Side-chain changes in a nanobody against a putative pre-16S rRNA nuclease

The target is a putative pre-16S rRNA nuclease from Bacillota: MRIMGLDYGTKTVGVAISDALGLTAQGIETIQRKEENKLRRTLARIEELVSEYEVEKIVLGFPKHMNNDIGERAEKSLEFRDMLARRTGLEVIMWDERLTTVEAERTLIESNVRRENRKKYIDKIAAIFILQGYLDSVYLQRQTGQGK

The starting nanobody, numbered sequentially rather than by an antibody scheme: QVQLVESGGGLVQPGGSLRLSCAASGFSGVGGILYTMGWFRQAPGQGLEAVAAIRLIRGFIYYADSVKGRFTISRDNSKNTLYLQMNSLRAEDTAVYYCAAYFIFLDEDKPDEWYWGQGTLVTVSS

All structures and binding outcomes here are computed predictions, not laboratory observations.

What follows for binding when the nanobody has histidine in place of Arg55 (CDR2) and serine in place of Asp112 (CDR3)? Predicted binding is reduced. His55 hydrogen-bonds to the target's Gln132 and Leu23 backbone but gives up arginine's salt bridge to Asp136. Ser112 loses aspartate's hydrogen bond to the target's Gly27 backbone. Either loss could be responsible.

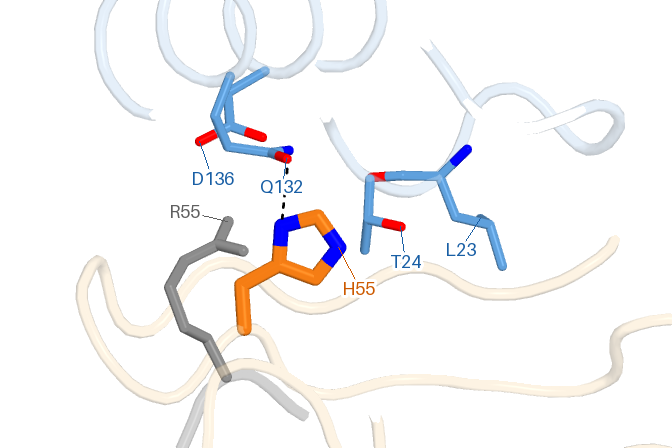
Histidine (orange) in place of Arg55 (gray), with target Leu23, Thr24, Gln132 and Asp136 in blue. Dashes in these pictures mark polar contacts in a single prediction; the discussion ignores those that don't recur across predictions.

Does affinity improve with tyrosine in place of Ile33 (CDR1) and histidine in place of Phe60 (CDR2)? No, predicted affinity drops sharply. In the parent, Ile33 rests on target Thr107, and Phe60 on target Asp136, Tyr139 and Leu140. The variant cannot be placed reliably, so it offers no contacts to explain the drop.

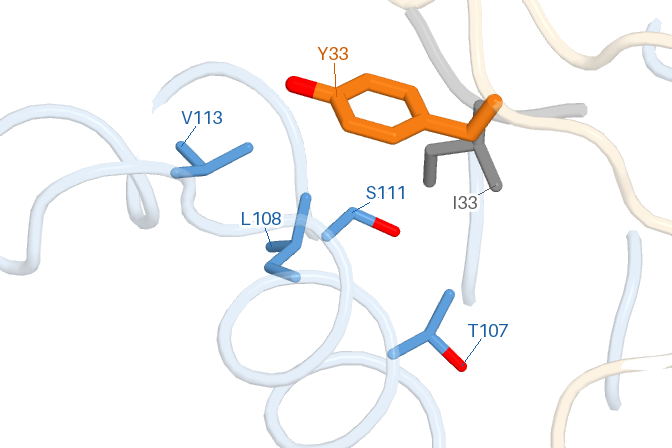
Tyrosine in place of Ile33, with target Thr107, Leu108, Ser111 and Val113.

Would asparagine in place of Ile57 (CDR2) and threonine in place of Asp112 make binding worse or better? Better, by prediction. Ile57 lies against the target's polar Thr107 and Glu110, and asparagine may suit that surface because it hydrogen-bonds to Thr107. Thr112 loses the bond to target Gly27, while the backbone of binder Leu106 gains one to target Lys124. Neither change is tested alone, and both pass into the new parent.

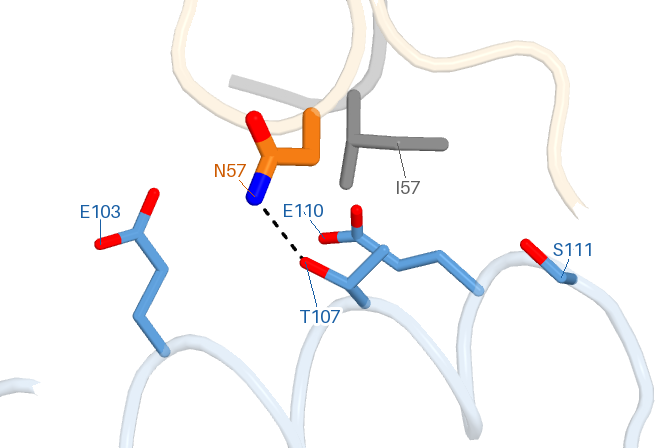
Asparagine in place of Ile57, with target Glu103, Thr107, Glu110 and Ser111.

What is the effect of histidine in place of Phe60 alone? Modelled binding weakens. Histidine hydrogen-bonds to target Asp136 but leaves Tyr139 and Leu140, suggesting that a polar bond cannot repay the lost hydrophobic cover on this helix.

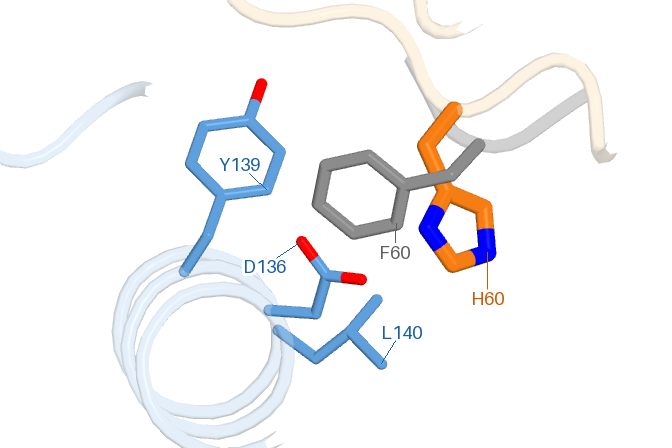
Histidine in place of Phe60, with target Asp136, Tyr139 and Leu140.

Does valine in place of Asp107 (CDR3) raise affinity? No, computed affinity falls. Aspartate hydrogen-bonds to target Tyr121, which valine only grazes. The position may prefer a polar side chain.

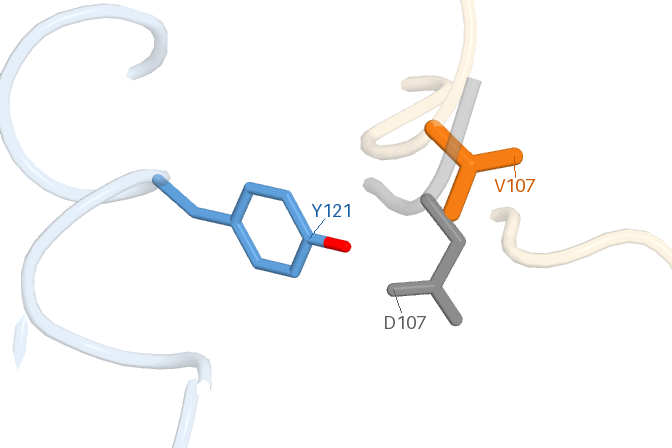
Valine in place of Asp107, with target Tyr121.

Would the nanobody fare worse or better with glutamate in place of Tyr35 (CDR1) and tryptophan in place of Arg55? Far worse, the model predicts, and no trustworthy complex emerges. The changes remove a ring lying on target Phe129 and Gln132 along with the charge that pairs with Asp136, and their effects cannot be separated.

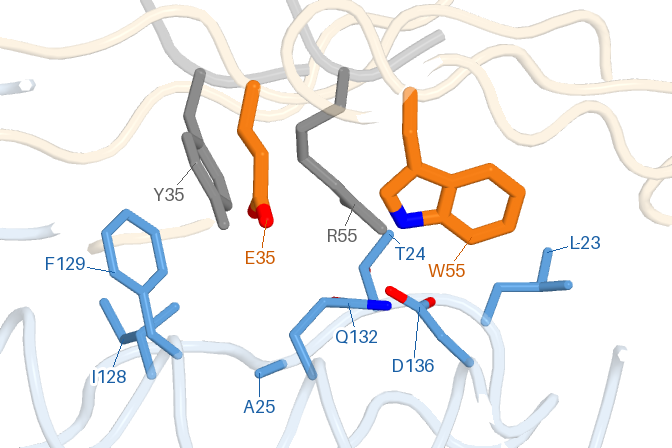
Tryptophan in place of Arg55 and glutamate in place of Tyr35, with target residues including Phe129, Gln132 and Asp136.

How does binding respond to aspartate in place of Arg58 and alanine in place of Ile61, both in CDR2? It is predicted to be greatly reduced. Arg58 forms a salt bridge with target Glu103, whereas aspartate finds no lasting partner and may be repelled. Ala61 gains a backbone hydrogen bond to target Tyr139, apparently too little to compensate.

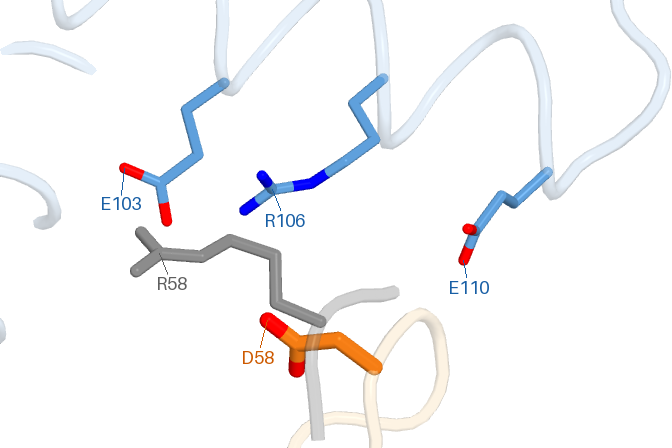
Aspartate in place of Arg58, with target Glu103, Arg106 and Glu110.

Is affinity higher with proline in place of Gly59 (CDR2) and phenylalanine in place of Tyr102 (CDR3)? Yes, predicted affinity improves. Phe102 stays on target Thr24 and Gln26 and trades a hydrogen bond to the Ala25 backbone for packing against that residue. Position 59 has no stable target contact either way, but proline may stiffen the loop, where Asn57 gains a backbone hydrogen bond to target Arg106. The pair is carried forward together.

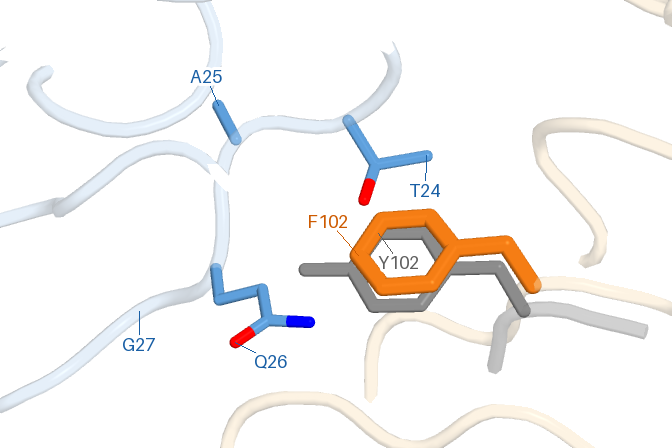
Phenylalanine in place of Tyr102, with target Thr24, Ala25, Gln26 and Gly27.

Would glycine in place of Ala53 (CDR2) and tyrosine in place of Phe102 hurt or help? They hurt predicted binding. Glycine lacks the methyl group that meets target Leu23. Tyrosine hydrogen-bonds to the target's Gly27 backbone but no longer presses on Ala25. Lost packing at either site is a plausible cause.

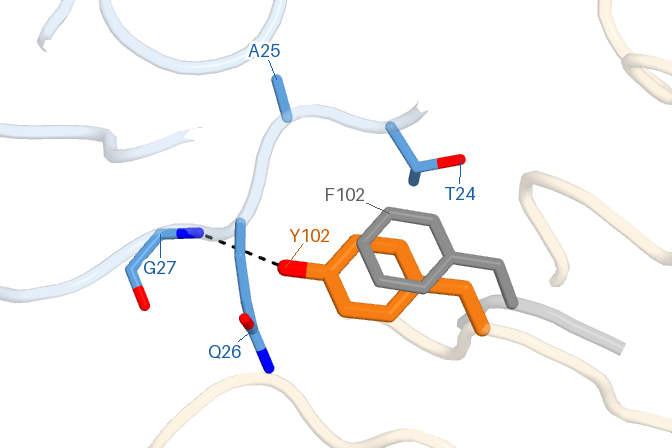
Tyrosine in place of Phe102, with target Thr24, Ala25, Gln26 and Gly27.

What comes of serine in place of Tyr35 and valine in place of Phe60? Computed binding declines. Ser35 loses target Phe129 and only brushes Gln132, while Val60 keeps target Asp136 but misses Tyr139 and Leu140. Either side chain may be too short.

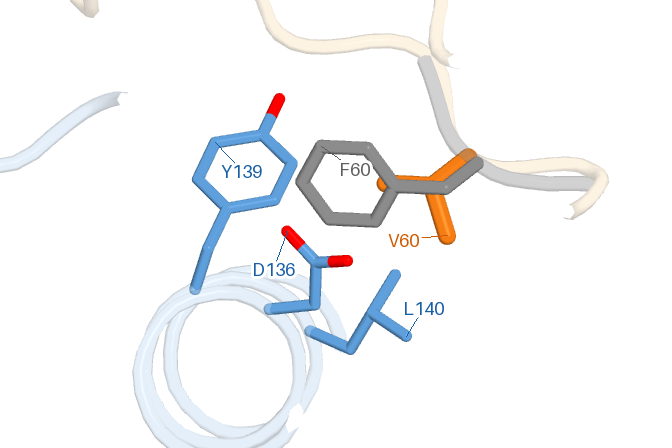
Valine in place of Phe60, with target Asp136, Tyr139 and Leu140.

Do arginine in place of Phe60 and threonine in place of Pro111 (CDR3) improve affinity? No, it is expected to drop steeply. Thr111 sits on target Gly27 as proline does. Arg60 forms a salt bridge with target Asp136 but abandons Tyr139 and Leu140, and binder Arg58 loses its own bridge to Asp136. The new charge may merely displace an existing one.

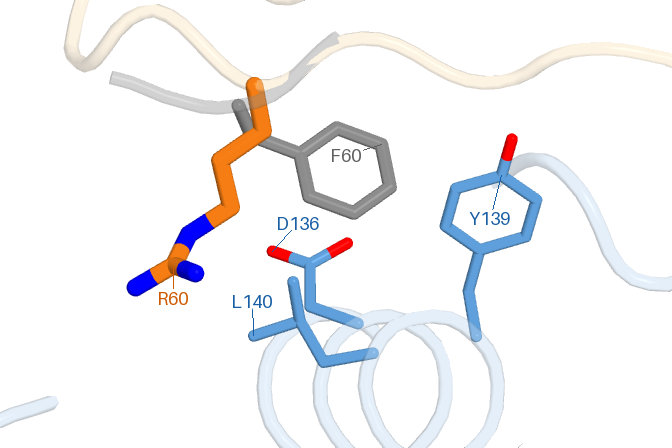
Arginine in place of Phe60, with target Asp136, Tyr139 and Leu140.

Is binding worse or better with leucine in place of Glu108 (CDR3)? Worse, in the model. Glutamate only skims target Lys124, and leucine makes no persistent contact, so direct contacts explain little. The cost may be indirect, since binder Leu106 slips off the target's Leu108.

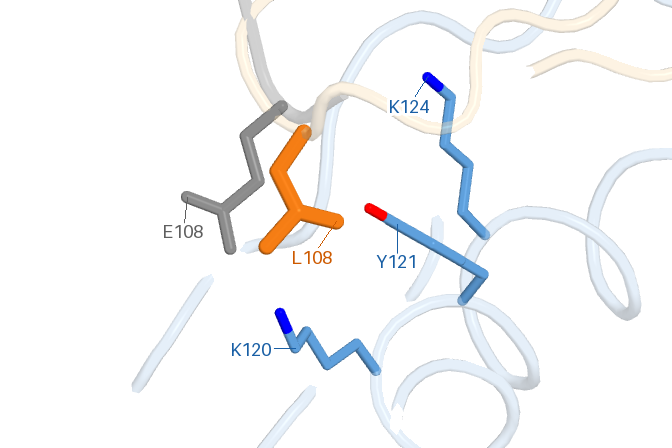
Leucine in place of Glu108, with target Lys120, Tyr121 and Lys124.

What does serine in place of Asp107 do to binding? Predicted binding is essentially unaltered, and the parent stays. In this trial neither residue holds a steady target contact. Set beside the valine result, this suggests that polarity matters more here than charge, although the parents differ.

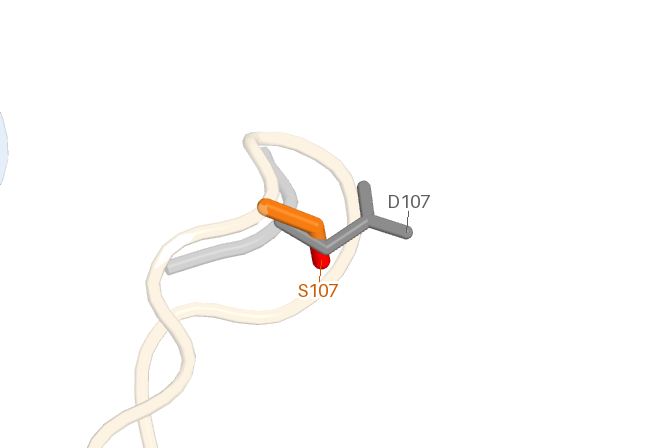
Serine in place of Asp107, with no target residue near enough to draw.

Does serine in place of Arg55 strengthen affinity? No, modelled affinity falls a long way, and the variant has no dependable bound position. In the parent, arginine hydrogen-bonds to the target's Leu23 backbone, lies along Gln132 and pairs with Asp136. This single change suggests that its reach and charge anchor the interface.

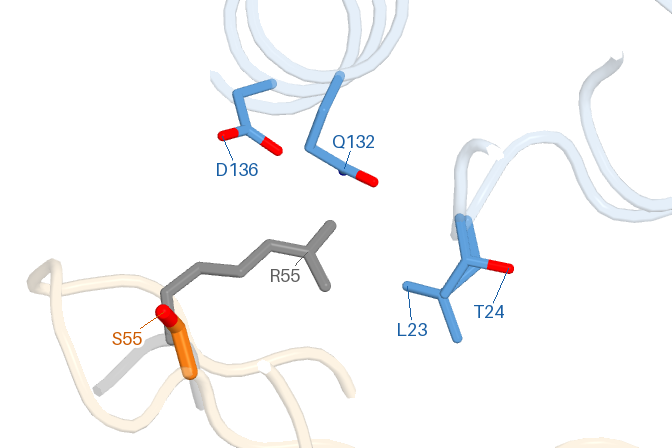
Serine in place of Arg55, with target Leu23, Thr24, Gln132 and Asp136.

Would arginine in place of Ile33 and methionine in place of Trp114 (CDR3) make a worse or better binder? A worse one, as computed. Arg33 gains a salt bridge to target Glu110 but loses Leu108, and Met114 gives up tryptophan's contact with target Thr24. The lost packing may outweigh the new charge pair.

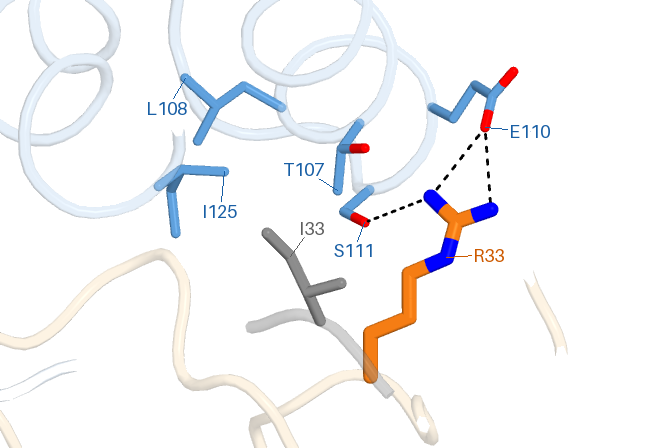
Arginine in place of Ile33, with target residues including Thr107, Leu108 and Glu110.

What is the consequence of histidine in place of Phe60 with glutamate in place of Ile61? Predicted binding is much weaker. His60 again misses target Tyr139 and Leu140, while Glu61, like isoleucine, hardly reaches Tyr139. Binder Arg55 and Asn57 lose hydrogen bonds to target Leu23 and Arg106, respectively, hinting that CDR2 shifts.

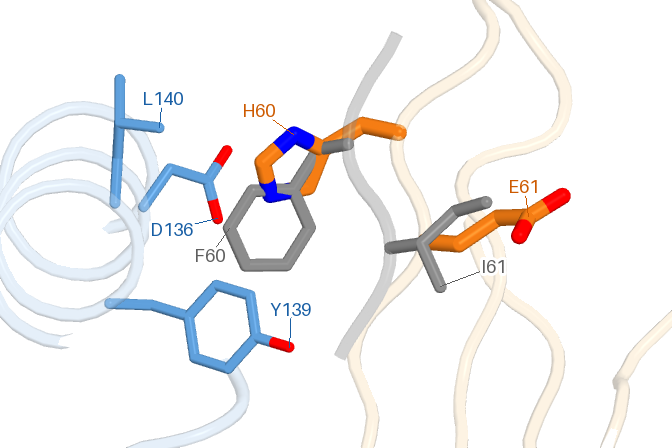
Histidine in place of Phe60 and glutamate in place of Ile61, with target Asp136, Tyr139 and Leu140.

Does histidine in place of Tyr35 improve affinity? Yes, computed affinity rises, and the change is kept. Histidine stays against target Gln132 but leaves Phe129, while binder Asn57 gains a hydrogen bond to target Glu103. A smaller ring may let neighbouring residues settle while keeping packing that serine cannot supply.

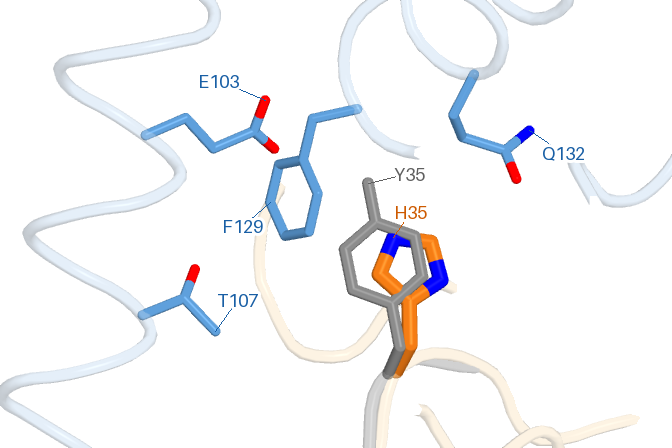
Histidine in place of Tyr35, with target Glu103, Thr107, Phe129 and Gln132.

The best design, predicted to bind far better than the start, carries His35, Asn57, Pro59, Phe102 and Thr112: QVQLVESGGGLVQPGGSLRLSCAASGFSGVGGILHTMGWFRQAPGQGLEAVAAIRLNRPFIYYADSVKGRFTISRDNSKNTLYLQMNSLRAEDTAVYYCAAFFIFLDEDKPTEWYWGQGTLVTVSS

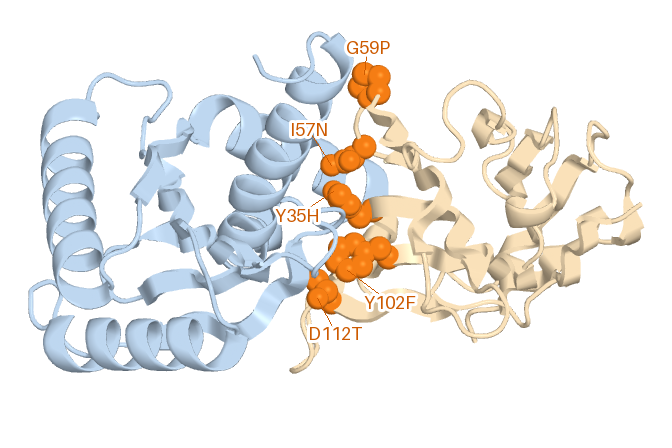
The whole final complex, with the target pale blue, the binder pale orange and side chains that differ from the start as orange spheres.

The predictions favor an interface built around CDR2. Binder Arg55 and Arg58 supply long, positive side chains for the target's acidic Asp136 and Glu103, and Phe60 lays a hydrophobic ring over target Tyr139 and Leu140. Position 35 does best with a compact ring against target Gln132. Polar Asn57 near target Glu103 and nonpolar Phe102 on target Thr24 and Gln26 are also favored, though they share their gains with Thr112 and Pro59, respectively.

The predictions also lean toward keeping the packing of binder Ile33, Ala53 and Trp114, each changed only as part of a pair, and polar residues at binder positions 107 and 108. They discourage removing either arginine's charge, making position 60 small or polar, and trading hydrophobic contact there for another bond to target Asp136.